User: The target is a BON domain-containing protein from Actinoplanes, possibly just one domain of it: MHPIRGSDDGGQDADFDVTAWVAGLNADDRLADLAAEELSSDPRIRGSRLEISVQNGVVILQGELESEDAREAARRRAWSLPGIRDVCDVVITPMSGV
The starting binder is a nanobody: QVQLVESGGGLVQAGGSLRLSCAASGRTSSIFAMGWFRQAQGKEREFVATIFVILGDTYYTNSVKGRFTISRDDATNTVYLQMNSLKPEDTAIYYCAARTSYTISGDTVPPQEDYWGQGTQVTVSS

The two are predicted to dock like this:
């Protein structure tokens, strides 16, 4: 048996209140920092327009990368990050722009 | 870089409704979340509602659940706060906020940033 849902101080509220967004929820912000650092170090991604944000442990990749190889590298690096829950890949590549 | 302009505030009687609008302009393509905060006189600014652009999820502080609805128009980068069943306790300056993603572009990685509007007053009389 393990705790679930947390966030039950008086409903579902404490987890999604001011601390979740205004304070820059530490876990998501740290994951975004790590993702930005990790992905920006990859030469296959350099010279592209990749946007990175994090919501509840989901790393969201948006923008345009030069190739499917770069897209796959970005996905792989994102999945390697500590604490990640999922990757939402909405990146566009020249081949997918059809 | 991002400018946020709120509108729709005003004076309303308890039980009434108002709709706030927040138009984003400038470099809006990096916005991944938009939301509303409020500050009553003598109090700290508090979270009201947020909407995440990509996943579409919305979140509300407890005191407004069921009464307020946040929504977004993707085509115009405008977020709305529909406020129903207003109470005197909702009286505050309401601020629109936006948070941008990290962007990897060439050799630069601009950081995540928060942008704020100037606020619009909502006053609910009993």
């Amino acid at each position: 048996m393990h705790p679930i849902r947390g966030s039950d101080d008086g409903g579902q509220d404490a987890d999604f209140d001011v601390t979740a967004w205004v304070a820059g929820l530490n876990a998501d912000d740290r994951l975004a920092d790590l993702a930005a650092e990790e992905l920006s170090s990859d030469p296959r991604i350099r010279g592209s327009r990749l946007e990175i944000s994090v919501q509840n442990g989901v790393v969201i990749l948006q923008g345009e990368l030069e190739s499917e190889d770069a897209r796959e590298a970005a996905r792989r690096r994102a999945w390697s990050l500590p604490g990640i829950r999922d990757v939402c890949d909405v990146v566009i590549t020249p081949m997918s722009g059809v | 870089q991002v400018q946020l302009v709120e509108s729709g505030g005003g004076l309303v009687q308890a039980g009434g409704s108002l709709r706030l609008s927040c138009a984003a302009s400038g470099r809006t393509s990096s916005i991944f979340a938009m939301g509303w905060f409020r500050q009553a006189q003598g109090k700290e600014r508090e979270f009201v509602a947020t909407i995440f652009v990509i996943l579409g999820d919305t979140y509300y502080t407890n005191s407004v659940k069921g009464r307020f609805t946040i929504s977004r128009d993707d085509a115009t980068n405008t977020v709305y706060l529909q406020m129903n069943s207003l109470k005197p306790e909702d009286t505050a300056i309401y601020y629109c906020a936006a948070r941008t993603s990290y962007t990897i572009s060439g050799d630069t990685v601009p950081p995540q940033e928060d942008y704020w509007g100037q606020g619009t007053q909502v006053t609910v009389s009993s």
Where does it sit?

Reply: In the model, its CDR3 runs along the target strand from Leu50 to Ser53 and against the helix bearing Asp33 and Ala36. CDR2 lies by the target's Gln55 and Ile60, and framework residues meet the helix bearing Trp21. Numbering is sequential along each chain, with no antibody scheme. All structures and outcomes here come from computation, not experiment.

User: Take proline in place of the binder's Ser105. Is predicted binding stronger or weaker?

Reply: Weaker. This CDR3 serine only grazes the target's Ser48 and Arg49, and proline makes no lasting contact. The binder's Tyr59 also loses its hydrogen bond to target Asn56. Proline's rigid backbone may suit the loop poorly.

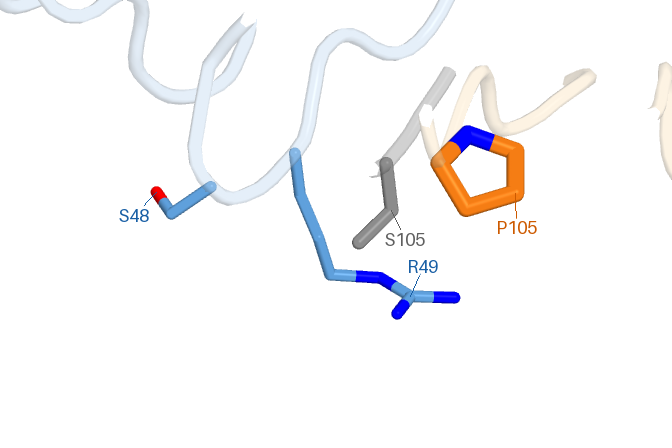
Proline (orange) replaces Ser105 (gray) near the target's Ser48 and Arg49 (blue). Only one of the repeated predictions is pictured each time, with dashes for its possible hydrogen bonds; the text follows the consensus of the predictions, so the two can differ.

User: Do arginine in place of Ala33 and methionine in place of Asp114 strengthen or weaken predicted binding?

Reply: They strengthen it, and this mutant becomes the parent sequence. In CDR1, alanine only brushes target Trp21, whereas the longer arginine reaches target Leu25. Neither residue at 114, in CDR3, makes steady contact. The binder shifts, gaining a backbone hydrogen bond from its Tyr60 to target Gln12 but giving up some packing on Trp21. Neither mutation can take sole credit.

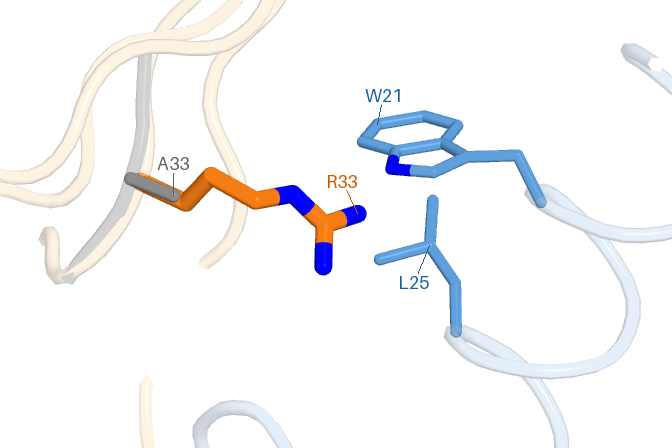
Arginine replaces Ala33 near the target's Trp21 and Leu25.

User: With threonine in place of Asp57 and proline in place of Gln112, is the mutant predicted to bind more strongly?

Reply: No, far more weakly, and it cannot be placed reliably on the target. Asp57 in CDR2 hydrogen-bonds to target Gln55, while Gln112 in CDR3 is peripheral. Losing that bond or stiffening CDR3 could be responsible.

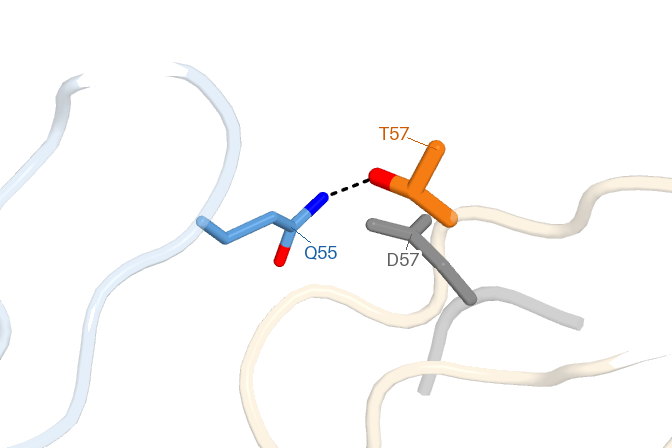
Threonine replaces Asp57 beside the target's Gln55.

User: Given lysine in place of Ser29 and arginine in place of Tyr102, is a firmer hold expected?

Reply: No, a looser one. Tyr102 in CDR3 lies against the target's Ala32, Asp33 and Ala36 and hydrogen-bonds to Asp33. Arginine forms a salt bridge with that aspartate and keeps the backbone bond to target Ile52, but leaves Ala32. A charge pair may not make up for the ring's packing, though CDR1 also changes, with Lys29 losing serine's faint touch on target Glu51.

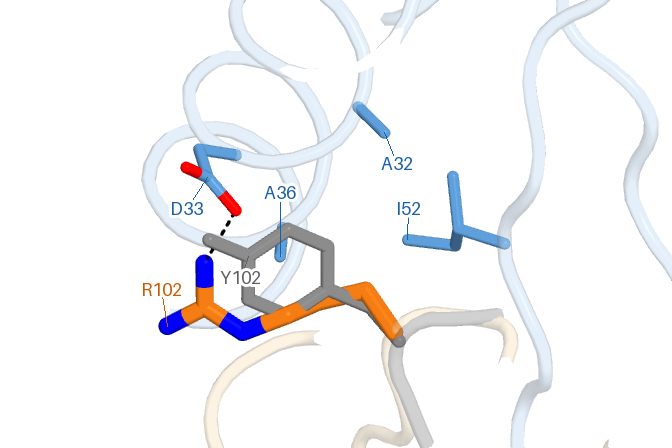
Arginine replaces Tyr102 near the target's Ala32, Asp33, Ala36 and Ile52.

User: For leucine in place of Tyr102 and serine in place of Thr103, is the prediction stronger or weaker binding?

Reply: Weaker. Leucine still covers the target's Ala32 and Ala36 but cannot hydrogen-bond to Asp33. Serine bonds to target Glu51, yet lacks threonine's methyl group and its packing on Arg49 and Glu51. The binder's Ser30 and Tyr60 lose hydrogen bonds too, so the cost may be spread out.

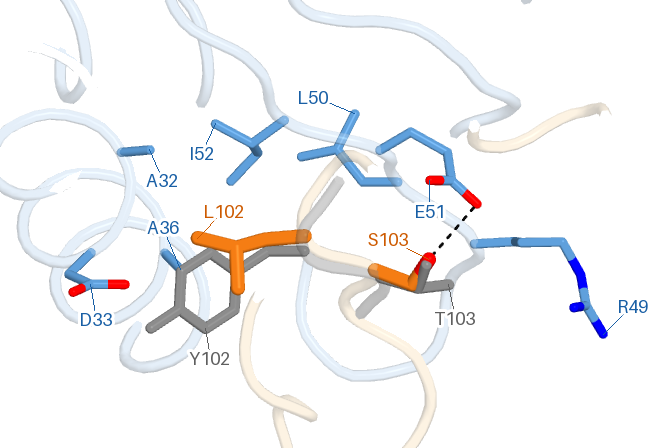
Leucine and serine replace Tyr102 and Thr103 near the target's Ala32, Asp33, Ala36, Arg49 and Glu51.

User: Are lysine in place of Ser29 and glycine in place of Ser30 predicted to strengthen or weaken binding?

Reply: To weaken it. Ser30 hydrogen-bonds to target Glu51, which glycine, lacking a side chain, only skims. Lysine forms no salt bridge with that glutamate to compensate. The missing hydroxyl is a plausible cause, though Lys29 has now appeared in two weaker mutants.

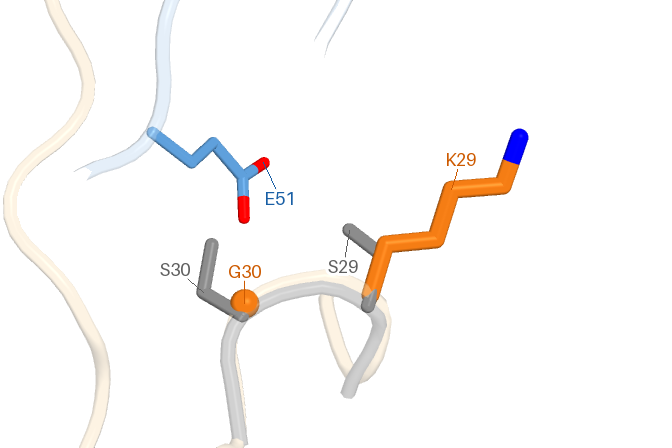
Lysine and glycine replace Ser29 and Ser30 near the target's Glu51.

User: Do leucine in place of Phe52 and aspartate in place of Ser101 give stronger predicted binding?

Reply: No, much weaker. Leucine in CDR2 still rests on target Gln55, as phenylalanine does. In CDR3, however, Ser101's hydrogen bond to target Glu51 gives way to two negative charges close together. The binder shifts, bringing its Arg27 near the target's likewise positive Arg49. Repulsion seems the likeliest explanation.

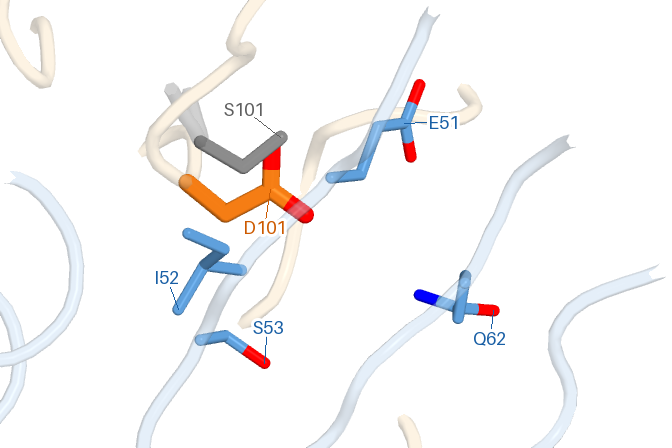
Aspartate replaces Ser101 near the target's Glu51, Ile52, Ser53 and Gln62.

User: With phenylalanine in place of Ile54, should the modelled grip be firmer?

Reply: No, far less firm. This CDR2 isoleucine sits on the target's Ile60 and Gln62. The ring keeps those contacts and adds Cys88 and Val90, but the binder's Ser30 and Ser101 both lose their hydrogen bonds to target Glu51. The extra bulk probably disturbs the neighboring fit.

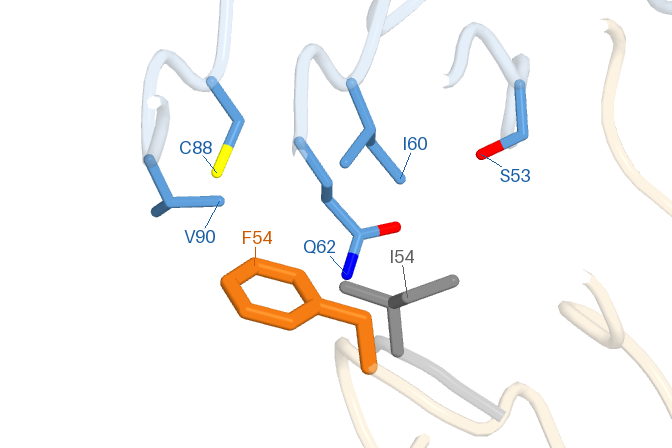
Phenylalanine replaces Ile54 near the target's Ile60, Gln62, Cys88 and Val90.

User: Try glutamate in place of Leu55 and glycine in place of Gln112. Stronger or weaker in the prediction?

Reply: Much weaker, with no dependable binding arrangement. Leu55 in CDR2 nestles against the target's Gln55 and Ile60, and a charge would be ill suited to covering isoleucine. Glycine might also loosen CDR3, so the cause stays uncertain.

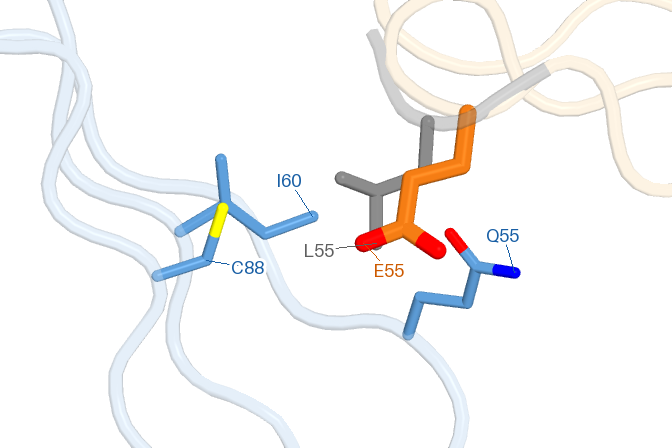
Glutamate replaces Leu55 near the target's Gln55, Ile60 and Cys88.

User: Do isoleucine in place of Thr50 and serine in place of Arg99 strengthen or weaken computed binding?

Reply: They weaken it. Isoleucine in CDR2 touches target Trp21 just as threonine does, but serine cannot keep Arg99's salt bridge from CDR3 to target Asp29. The binder's Arg33 takes over that bridge and leaves target Leu25, apparently an inadequate exchange.

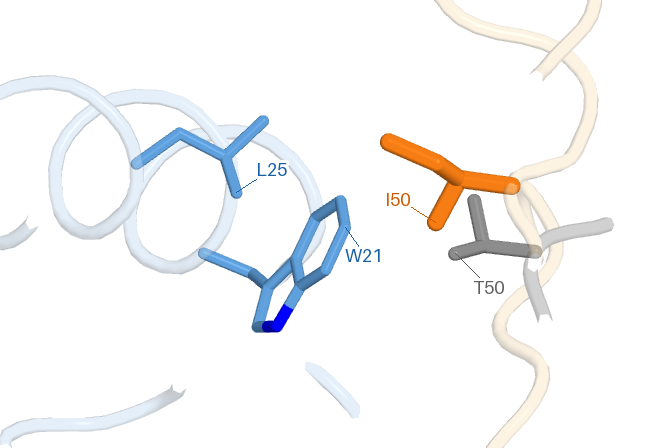
Isoleucine replaces Thr50 near the target's Trp21 and Leu25.

User: Is a mutant with tyrosine in place of Phe32 and leucine in place of Ile104 predicted to bind more strongly?

Reply: No, far more weakly. In CDR3, leucine keeps isoleucine's contacts with the target's Leu39, Ser40, Leu50 and Ile52. In CDR1, tyrosine stays on target Ser53 and adds a hydrogen bond to Asp29. Elsewhere, the binder's Phe47 and Thr50 come off target Trp21, and Ser30 loses target Glu51. The new hydroxyl may tug the binder out of position, but this pair alone cannot show that.

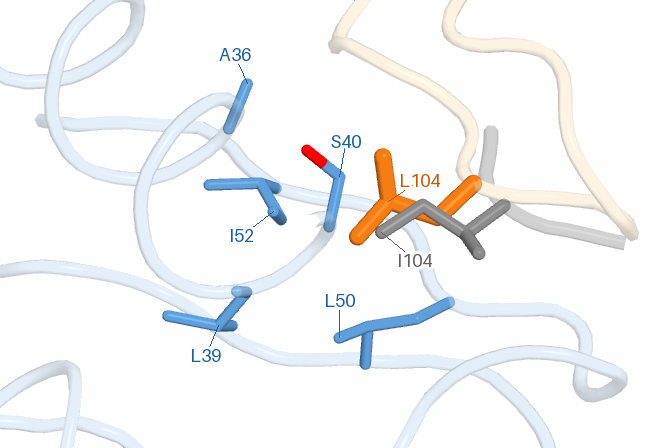
Leucine replaces Ile104 among the target's Ala36, Leu39, Ser40, Leu50 and Ile52.

User: With methionine in place of Tyr102 and tyrosine in place of Gly106, is a firmer hold predicted?

Reply: No, a much looser one, and no trustworthy pose emerges. Methionine lacks Tyr102's ring and hydroxyl, while Gly106, which just skirts target Ser48, gains a large side chain. Either could upset CDR3.

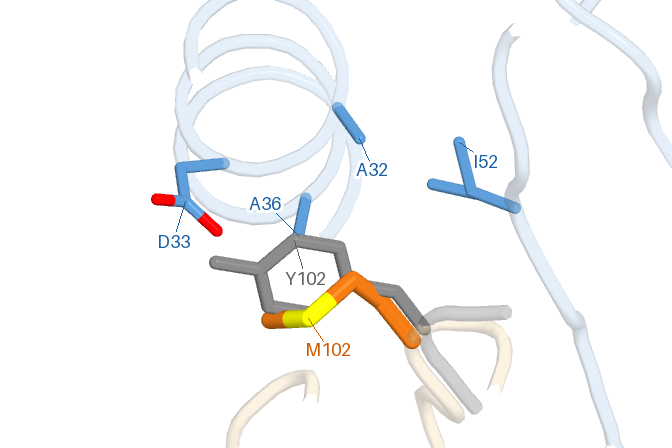
Methionine replaces Tyr102 near the target's Ala32, Asp33, Ala36 and Ile52.

User: For isoleucine in place of Leu55, which word fits predicted binding, stronger or weaker?

Reply: Weaker, by a wide margin. Isoleucine keeps the contact with target Ile60 but loses Gln55, and the binder's Ser30 lets go of target Glu51. The two side chains are equally large and both nonpolar, so the position of the branch appears to matter.

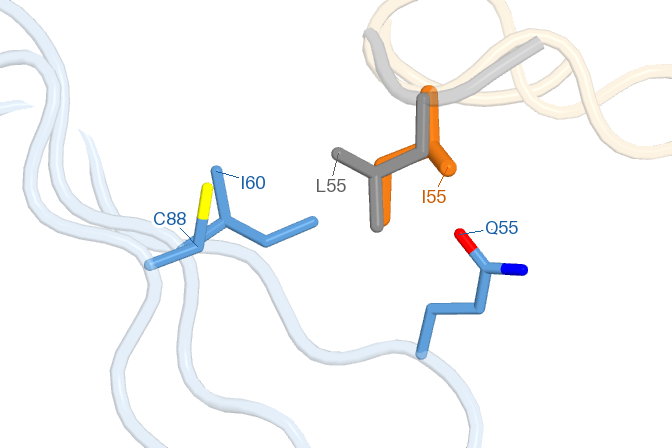
Isoleucine replaces Leu55 near the target's Gln55, Ile60 and Cys88.

User: Are tyrosine in place of Phe32 and glutamate in place of Tyr59 expected to strengthen or weaken binding?

Reply: To weaken it greatly. Tyr59 in CDR2 leans on target Trp21, whereas glutamate hardly reaches the target's Asp13, Phe16 and Asn56. Tyr32 again bonds to target Asp29, Ser30 again loses target Glu51, and the binder shifts. The repetition casts suspicion on Tyr32, though trading a ring for an acid on this acidic target could also hurt.

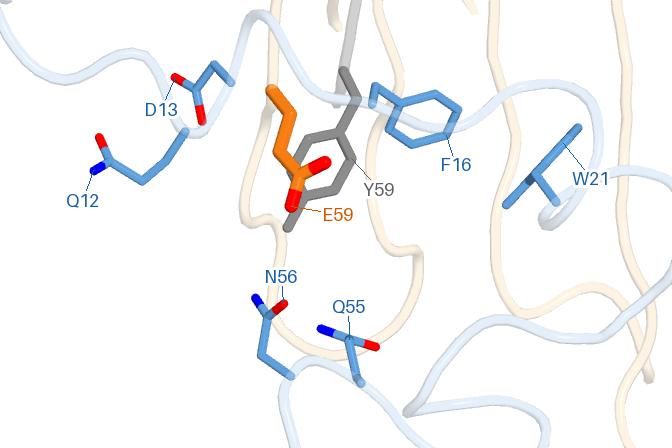
Glutamate replaces Tyr59 near the target's Asp13, Phe16, Trp21 and Asn56.

User: Does arginine in place of Pro110 give stronger predicted binding?

Reply: Yes, and this mutant becomes the parent sequence. Neither residue at this CDR3 position steadily touches the target, so direct contacts don't explain the gain. The binder's Gln112 now hydrogen-bonds to target Asp33 and the Asp29 backbone, while Tyr102 loses its bond to Asp33 and its packing on Ala32. Removing proline may let the loop resettle, or the positive charge may suit the acidic target.

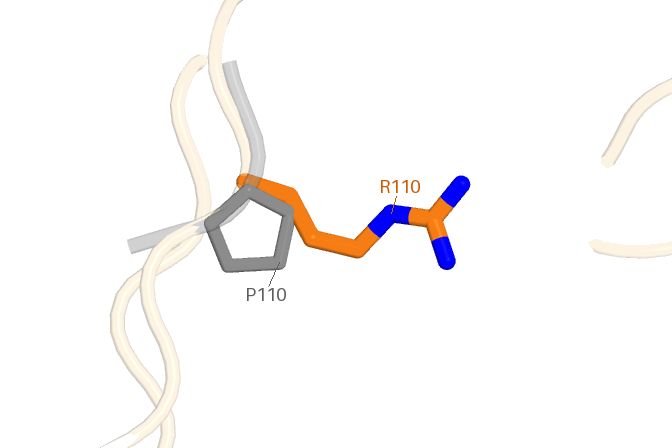
Arginine replaces Pro110, with the old binder overlaid on the new pose and no target residue near enough to draw.

User: Given tyrosine in place of Arg99 and tryptophan in place of Ile104, is the binder expected to hold more firmly?

Reply: No, far less firmly. Tyrosine forfeits the salt bridge to target Asp29. Tryptophan keeps the backbone bond to target Leu50 but leaves Ser40 for Arg46, Gly47 and Leu65, and the binder shifts. The ring may be too large for isoleucine's spot, and the lost bridge may add to the cost.

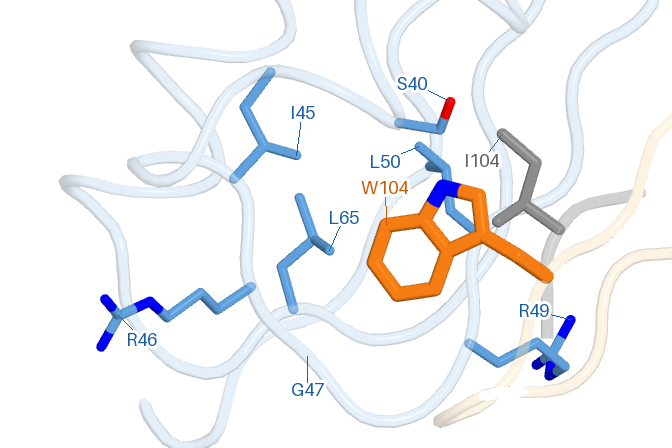
Tryptophan replaces Ile104 near the target's Ser40, Arg46, Gly47, Leu50 and Leu65.

User: Take lysine in place of Arg33 and leucine in place of Ile104. Is predicted binding stronger or weaker?

Reply: Stronger, so both mutations are kept. Lysine lies against target Trp21, where arginine touches Leu25. Leucine reaches the target's Leu39 and Ile52 as well as Ser40 and Leu50, the two that isoleucine touches in the parent sequence. The binder shifts, setting its framework Phe37 on target Val18 and Trp21 and moving Phe47 from Trp21 to Phe16. The credit cannot be divided, but leucine's presence here further implicates Tyr32 in their earlier pairing.

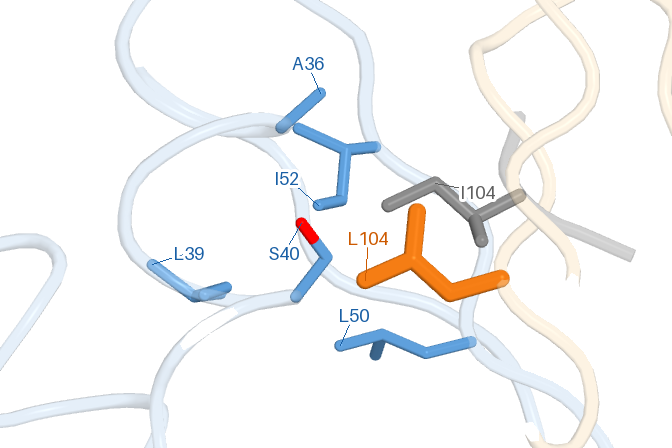
Leucine replaces Ile104 beside the target's Ala36, Leu39, Ser40, Leu50 and Ile52.

User: Which sequence comes out best overall?

Reply: That last mutant: QVQLVESGGGLVQAGGSLRLSCAASGRTSSIFKMGWFRQAQGKEREFVATIFVILGDTYYTNSVKGRFTISRDDATNTVYLQMNSLKPEDTAIYYCAARTSYTLSGDTVRPQEMYWGQGTQVTVSS
It differs from the start by Lys33, Leu104, Arg110 and Met114, and is predicted to bind far more strongly, with a confidently modelled interface. Met114 now rests on the target's Trp21 and Val22.

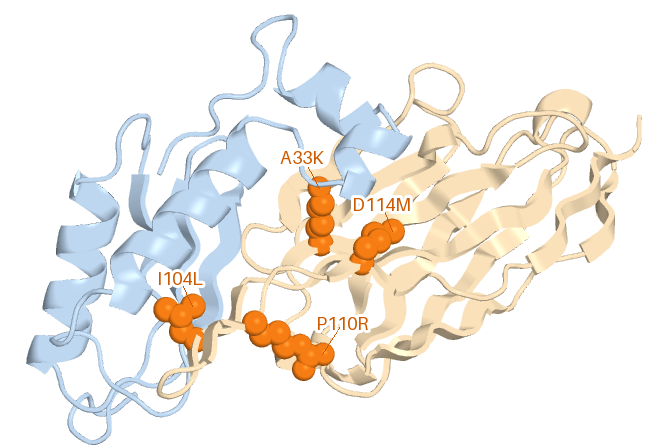
The final complex shows the target in pale blue, the binder in pale orange and the changed side chains as orange spheres.

User: What does this target want from a binder?

Reply: The predictions favor a CDR3 that pairs, backbone to backbone, with the target's Leu50 and Ile52. On the binder, they favor tyrosine at 102 against the helix, a medium-sized aliphatic residue at 104, and arginine at 99 opposite target Asp29. Small hydroxyl side chains at 30, 101 and 103 suit target Glu51. Ile54 and Leu55 fit the surface around target Ile60, with Asp57 bonding to Gln55. Lys33, Phe37 and Met114 cover target Trp21, and arginine is preferred to proline at 110.

The predictions disfavor phenylalanine at 54, isoleucine at 55 and proline at 105. On less certain evidence from paired mutations, they also argue against acids at 55, 59 or 101, tyrosine at 32 and tryptophan at 104. A new contact is of doubtful value when it disturbs those already in place.